Client: The target is N-acetylglutamate synthase from Posidoniimonas polymericola.

Target sequence: MRETGPVTANRGGPTGDPDGDLPGNKNPTAGKPSTPFSAMLTFHVNEPAHLDAFIALNEAWITEYFELEEGDRRLAADPGAIARSGGVVISAIEDGEVVGVGAVVPLEDGVCDFIRFAVDPSRRSQGIGRQIINLAIEHARAMGGKQLTLYTNTKLEAAQSLYKSLGFVVTHRGPHHEYRRPDLVMSLDL

Starting minibinder: MSRVRRYANGNLLFIDDDEDRSPEEAVAELHAIDDEYEPTGVLDDAGKRYLLALTRDGRQAAVRL

A model of the two together, with the target as the first chain:
Amino acid sequence: MRETGPVTANRGGPTGDPDGDLPGNKNPTAGKPSTPFSAMLTFHVNEPAHLDAFIALNEAWITEYFELEEGDRRLAADPGAIARSGGVVISAIEDGEVVGVGAVVPLEDGVCDFIRFAVDPSRRSQGIGRQIINLAIEHARAMGGKQLTLYTNTKLEAAQSLYKSLGFVVTHRGPHHEYRRPDLVMSLDL
Amino acid sequence: MSRVRRYANGNLLFIDDDEDRSPEEAVAELHAIDDEYEPTGVLDDAGKRYLLALTRDGRQAAVRL
Repeated sequence: MRETGPVTANRGGPTGDPDGDLPGNKNPTAGKPSTPFSAMLTFHVNEPAHLDAFIALNEAWITEYFELEEGDRRLAADPGAIARSGGVVISAIEDGEVVGVGAVVPLEDGVCDFIRFAVDPSRRSQGIGRQIINLAIEHARAMGGKQLTLYTNTKLEAAQSLYKSLGFVVTHRGPHHEYRRPDLVMSLDL
Repeated sequence: MSRVRRYANGNLLFIDDDEDRSPEEAVAELHAIDDEYEPTGVLDDAGKRYLLALTRDGRQAAVRL
């Protein structure tokens, strides 16, 4: 089993999913149940064509708040390594564009990491970030995971609120052994 | 495999079976469980397709198509 996946340490939260926490039903003339196709989102798992966008969406929030680090460059050089190592990359598509991404990597002892989570801040949609995280939770369970962990930074307050709303709790505070940007670990029992 | 799963945190209702559902049938089945679910999209995962839906308070469902 290879533990050197290029993304093991980057678990910084998304830069902008402020509209995804509470997807309200804003339609006062409640549509018929027969119109489920009005939603334009599609979600995909391990789609190679989405890997360039996966890198770009994550580098956008990383460079907005922090700096790229060696692990980020390693991932950008070979983003397919996640799937090859047994992980999954989840992508959300709206209007033909990748608007959200996140990845799950299996570790040892029943732990899975949720990493590289990013949602395009310019897109309004019904809970893109929440949906990606819920799909990540399902994949972590399917991998045999007992716990899903993520590393994030206290500066990323919207992401923390989203994680807490999904049942994640803070389990550690302090510097990360490999990346400078994370200062917080949150975990969910599966 | 269980046909219907609800995870401990209550955030995801997963219906993953071999039924051959139209999207309309998936919505109808989901509404029989909880009529607050609104469709949001479709998941395509290794050739399996699921209707996705959310409630206003953020609970999600995925129903095999």

Consultant: Every structure and binding effect here is inferred by computation, not measured.

Client: The binder's Asp45, on strand 3, rests against target Val45 and hydrogen-bonds to target His139. Is Asp45Leu predicted to improve on the starting design?

Consultant: No, it is a large step backward, and the binder cannot be placed reliably on the target. Leucine's side chain cannot hydrogen-bond to histidine, which may remove an important anchor.

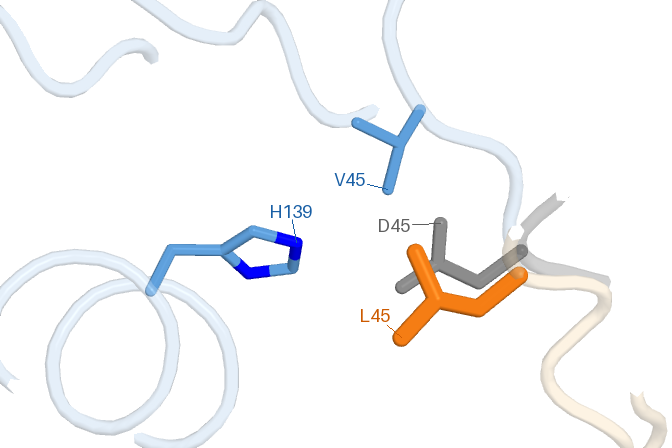
Asp45Leu beside target Val45 and His139, with the old side chain gray, the new one orange and target residues blue. Each close-up shows one of several predicted models, with close polar atoms joined by dashes; only those that persist from model to model count as bonds in the text.

Client: Binder Asn9 hydrogen-bonds to the backbone of target Leu166, binder Asn11 leans on that leucine, and binder Glu24 grazes target Phe37. Does Asn9Val + Asn11Thr + Glu24Thr raise, lower or preserve predicted binding?

Consultant: It lowers it. None of the new residues keeps a stable target contact. The loop's lost hydrogen bond could be responsible, though the three effects cannot be separated.

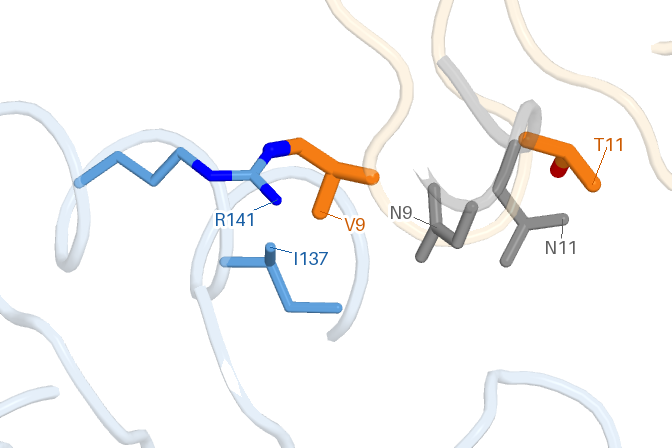
Asn9Val + Asn11Thr near target Ile137 and Arg141, with the old binder overlaid on the new pose.

Client: Pro23, in the binder's first helix, sits against target Phe37. Does Pro23Phe affect modelled binding?

Consultant: It doesn't appear to. The ring meets target Met40 instead. Binder Thr40 gains packing against target Gln131, while binder Gln60 loses packing against target Asn134. These trades may cancel, and proline stays.

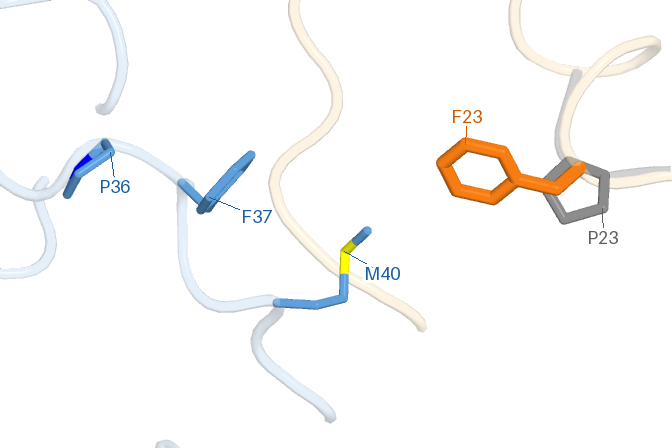
Pro23Phe with target Pro36, Phe37 and Met40.

Client: Binder Gln60, on strand 5, lies against target Gln131 and Asn134, hydrogen-bonding to the latter. Would you expect Gln60His to destabilise the complex?

Consultant: Yes, that is likely. Histidine touches target Asn134 and Glu138 without the hydrogen bond, and the binder shifts. Its Leu12 and Leu52 gain contacts, while its Phe14 and Leu54 lose them. A rigid ring may fit this target helix less well than a flexible chain.

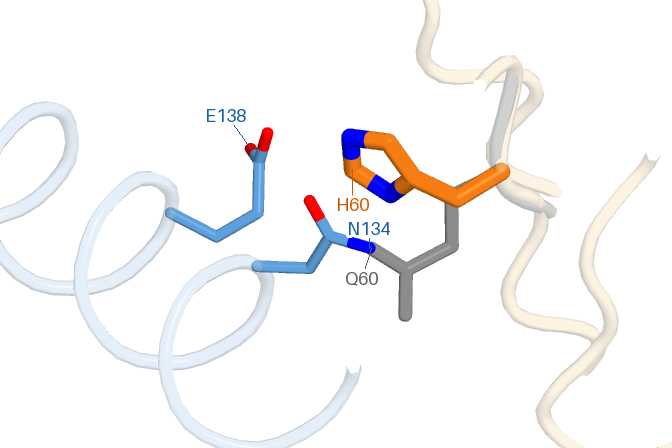
Gln60His with target Asn134 and Glu138, with the old binder overlaid on the new pose.

Client: Binder Leu12, on strand 2, only brushes target Asn134 and Glu138. Which way does predicted affinity move with Leu12Phe?

Consultant: Upward. Phenylalanine settles against both residues, probably because its larger side chain spans a gap that leucine leaves open. This becomes the best design so far.

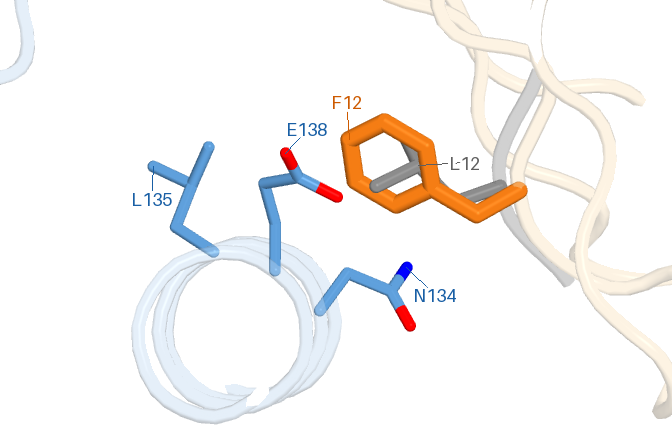
Leu12Phe with target Asn134, Leu135 and Glu138.

Client: With Phe12 in the binder, its Pro23 still contacts target Phe37. How does Pro23Phe compare with the best design so far?

Consultant: It probably matches it, so proline stays. The new ring finds no lasting partner, and binder Phe12, Pro39 and Leu51 lose contact with target Glu138, Met40 and Phe37, respectively. The contacts don't explain why this costs so little.

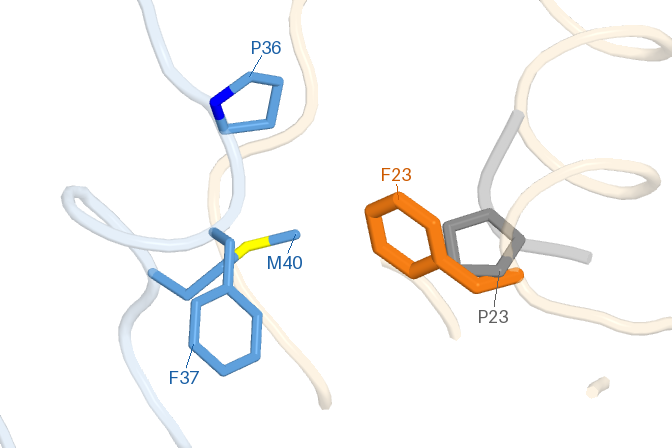
Pro23Phe with target Pro36, Phe37 and Met40.

Client: Binder Leu52, on strand 4, nestles against target Phe43 and Leu135. Is Leu52Met predicted to be an improvement?

Consultant: Yes, and it is carried forward alongside Leu12Phe. Methionine has the same partners, so the contacts alone don't explain the gain. Its unbranched, flexible chain may mould better to this hydrophobic patch.

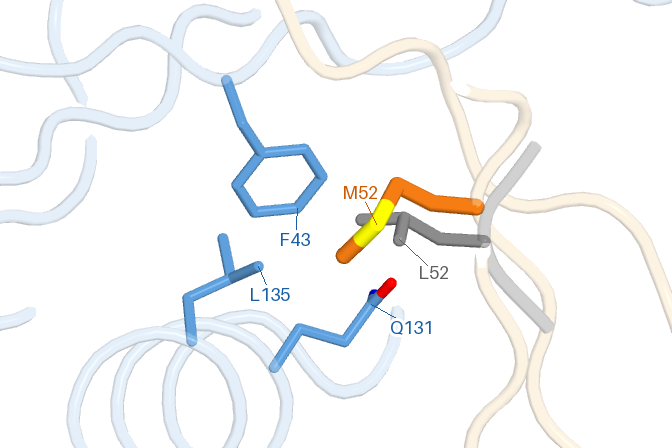
Leu52Met with target Phe43, Gln131 and Leu135.

Client: Binder Gly58, on strand 5, skims target Arg130 and Asn134. Is Gly58Ala expected to raise, lower or preserve binding?

Consultant: To lower it sharply, with no dependable bound arrangement. There may be no room for even a methyl group, or the backbone may need glycine's unusual freedom.

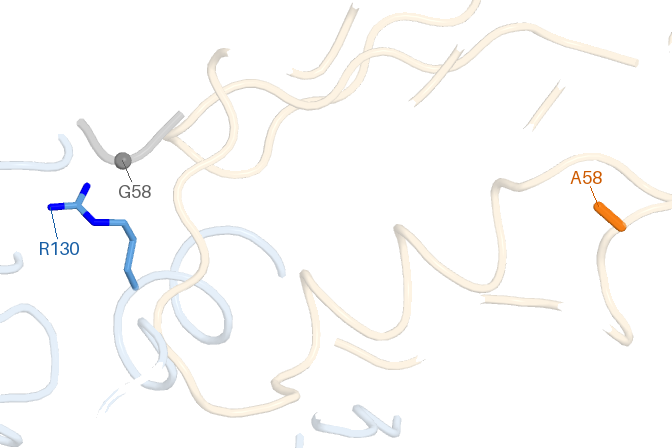
Gly58Ala near target Arg130, with the variant overlaid on the earlier design's pose.

Client: On binder strand 3, Pro39 grazes target Met40, Leu43 contacts target Phe43 and Leu135, and Asp45 meets target Val45 and His139. Does Pro39Glu + Leu43His + Asp45Glu affect binding?

Consultant: It seems to: predicted binding weakens greatly, and the binder's placement becomes uncertain. Polar histidine may suit the hydrophobic patch poorly, and the longer glutamate may overshoot target His139, but no single substitution can be blamed.

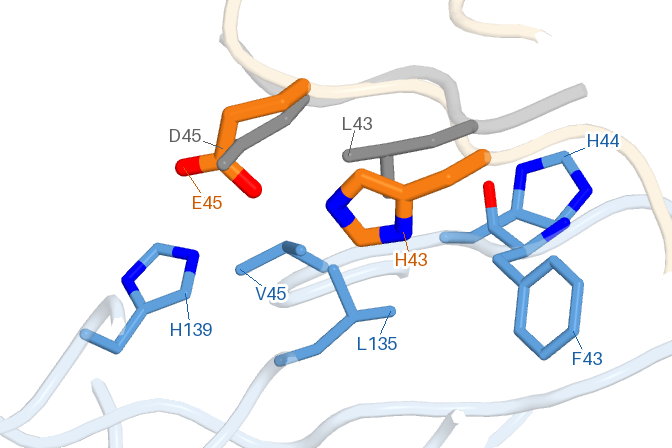
Leu43His + Asp45Glu near target Phe43, Val45, Leu135 and His139, overlaid on the earlier design's pose.

Client: Binder Gly41, on that same strand, lightly touches target Met40 and Leu41. Would you expect Gly41Val to destabilise the complex?

Consultant: Yes, probably severely. No trustworthy binding geometry emerges. Its neighbours in the binder form backbone hydrogen bonds with a target strand, and a branched side chain could pry that pairing apart.

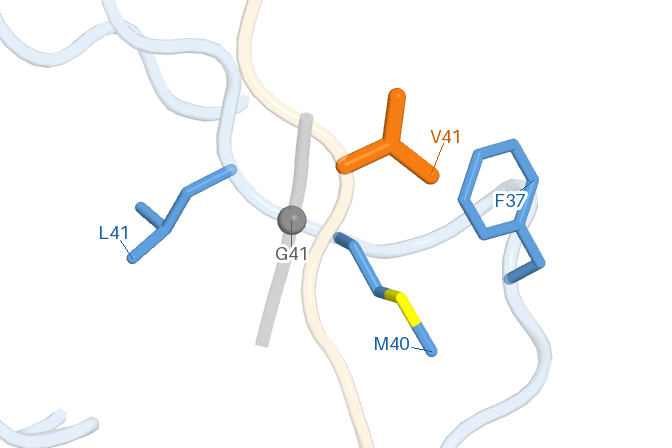
Gly41Val near target Phe37, Met40 and Leu41, overlaid on the earlier design's pose.

Client: Binder Thr40 pairs its backbone with target Leu41, and both touches and hydrogen-bonds to target Gln131. Where does computed affinity go with Thr40Phe?

Consultant: Steeply downward. The ring contacts target Phe43 and Gln131, but both hydrogen bonds disappear. Binder Tyr7 also loses its bond to target Glu138, and binder Met52 and Leu54 lose target Phe43 and Gln131, respectively. The bulk probably crowds a site suited to a small polar residue.

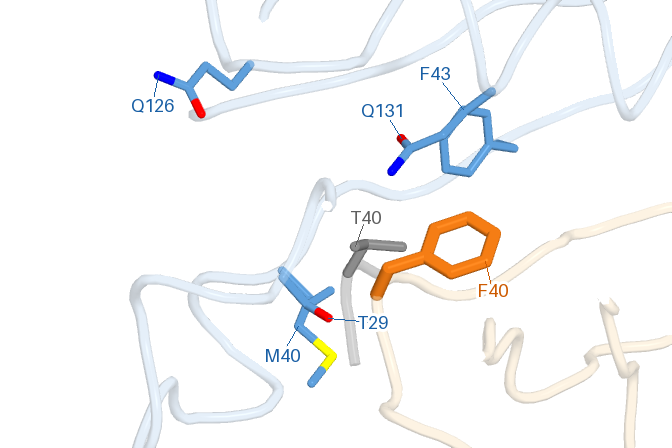
Thr40Phe with target Met40, Phe43 and Gln131.

Client: Binder Arg5 forms a salt bridge with target Glu138, binder Glu38 brushes target Ser34, and binder Gly58 skims target Arg130 and Asn134. How do you rate Arg5Ile + Glu38Asp + Gly58Val against the best design so far?

Consultant: It probably underperforms by a wide margin, and no convincing complex forms in the prediction. Isoleucine cannot make the salt bridge, and valine occupies a position where even alanine fares badly. Either could contribute.

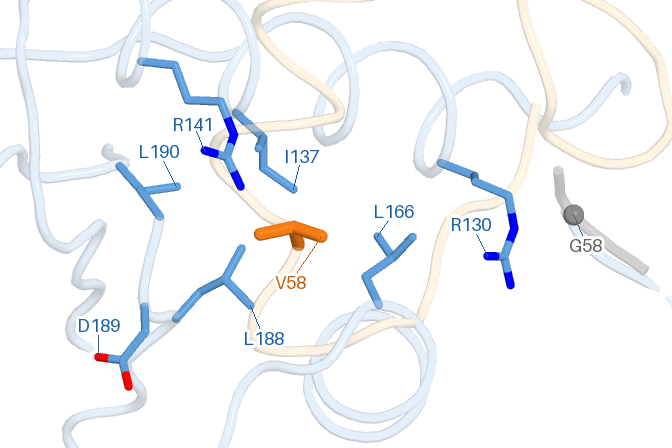
Gly58Val near target Arg130, Ile137 and Leu166, overlaid on the earlier design's pose.

Client: Binder Phe12 lies against target Asn134 and Glu138, binder Asp44 pairs its backbone with target Phe43, and binder Gln60 touches and hydrogen-bonds to target Gln131 and Asn134. Is Phe12Gln + Asp44Tyr + Gln60Met a predicted improvement?

Consultant: Yes, and all three are kept. Binder Gln12 hydrogen-bonds to target Asn134 and Arg141. Binder Tyr44 lies across target Thr42 and His44 and extends the backbone pairing to target Val45. Binder Met60 keeps glutamine's packing without its hydrogen bonds. Binder Phe14, Met52 and Leu54 also gain contacts with target Leu135, Gln131 and Gly127, respectively. Longer strand pairing and new polar bonds may both help, but the credit belongs to the set.

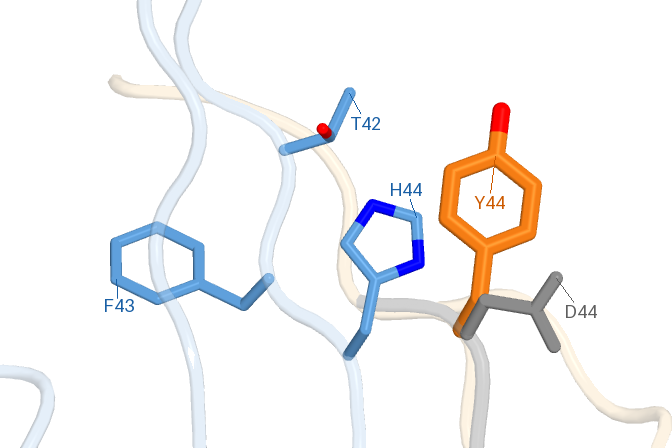
Asp44Tyr with target Thr42, Phe43 and His44.

Client: Binder Leu54, on strand 4, now rests on target Gly127 and Gln131. Does Leu54Phe raise, lower or preserve modelled binding?

Consultant: It lowers it greatly. The ring reaches target Pro23, Arg130 and Gln131, and binder Gln12 gains contacts. However, binder Thr40 loses its backbone bond to target Leu41 and its packing against target Gln131, while binder Phe14 leaves target Leu135. The larger residue may wedge the central interface open.

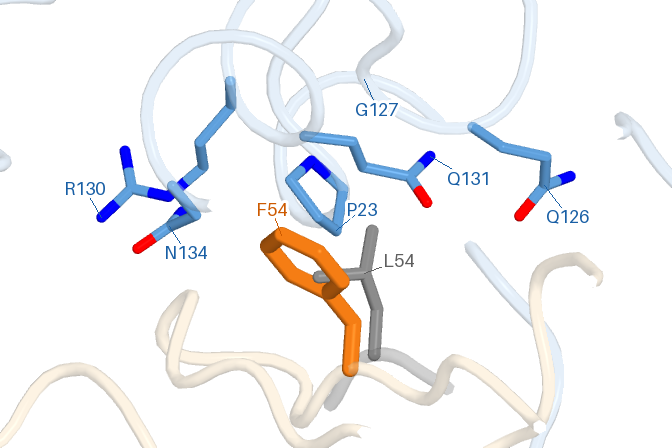
Leu54Phe with target Pro23, Gly127, Arg130 and Gln131.

Client: Binder Leu51 contacts target Phe37, binder Arg56 grazes target Pro23, and binder Met60 sits on target Gln131 and Asn134. Does Leu51Tyr + Arg56Tyr + Met60His affect binding?

Consultant: It seems to: predicted binding is much weaker. Binder Tyr51 only brushes target Phe37 and Ser38, binder Tyr56 meets target Asn27, and binder His60 keeps only target Asn134. The binder shifts, losing contacts that include its Thr40 backbone bond to target Leu41. This echoes the shift with Gln60His, though histidine's role isn't isolated here.

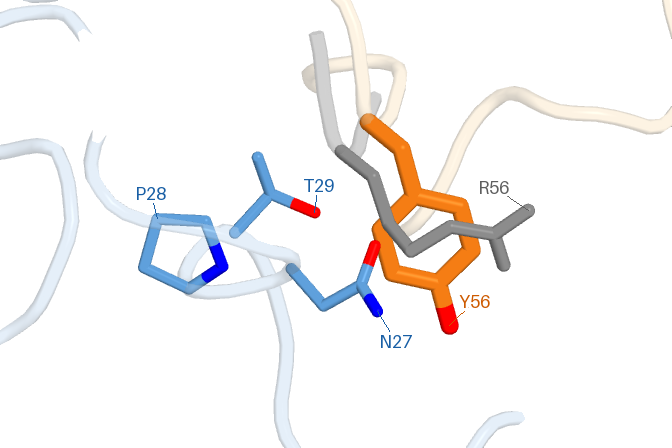
Arg56Tyr with target Asn27, Pro28 and Thr29.

Client: Arg56, in a binder loop, makes only that glancing contact with target Pro23. How does Arg56Glu alone compare with the best design so far?

Consultant: It probably performs alike, and arginine stays. Glutamate has no persistent target contact, suggesting that charge matters little at this peripheral position.

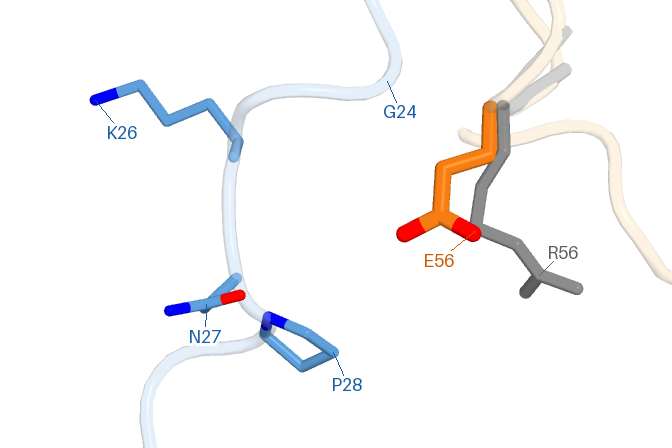
Arg56Glu with target Gly24, Lys26, Asn27 and Pro28.

Client: Which design is best overall?

Consultant: The one carrying Leu12Gln + Asp44Tyr + Leu52Met + Gln60Met relative to the start. It is predicted to bind far better, with a confidently modelled interface.

Final sequence: MSRVRRYANGNQLFIDDDEDRSPEEAVAELHAIDDEYEPTGVLYDAGKRYLMALTRDGRMAAVRL

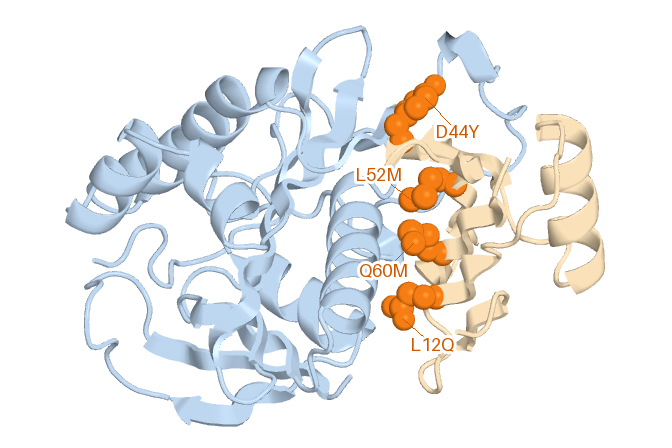
The whole final complex, with the target pale blue, the binder pale orange and side chains that differ from the start as orange spheres.

Client: What does this target want from a binder?

Consultant: The predictions favor a binder strand paired with target Leu41 through Val45. Along that binder strand, they favor small polar Thr40, unobtrusive Gly41, hydrophobic Leu43, and Asp45 to reach target His139. Flexible, hydrophobic Met52 in the binder suits the patch formed by target Phe43 and Leu135.

Against the target helix, the favored design keeps binder Arg5 and Tyr7 bonded to target Glu138, while binder Asn9 holds the nearby backbone of target Leu166. Binder position 12 seems to benefit from reaching that helix, through aromatic packing or hydrogen bonds. The binder's polar Gln12, aromatic Tyr44 and flexible Met60 are supported only as a group.

The predictions disfavor enlarging binder Gly41 or Gly58, putting phenylalanine at 40 or 54, leucine at 45, or histidine at 60. Binder positions 23 and 56 tolerate the single substitutions tried, without gain. Extra packing appears to be a poor trade when it costs the backbone pairing.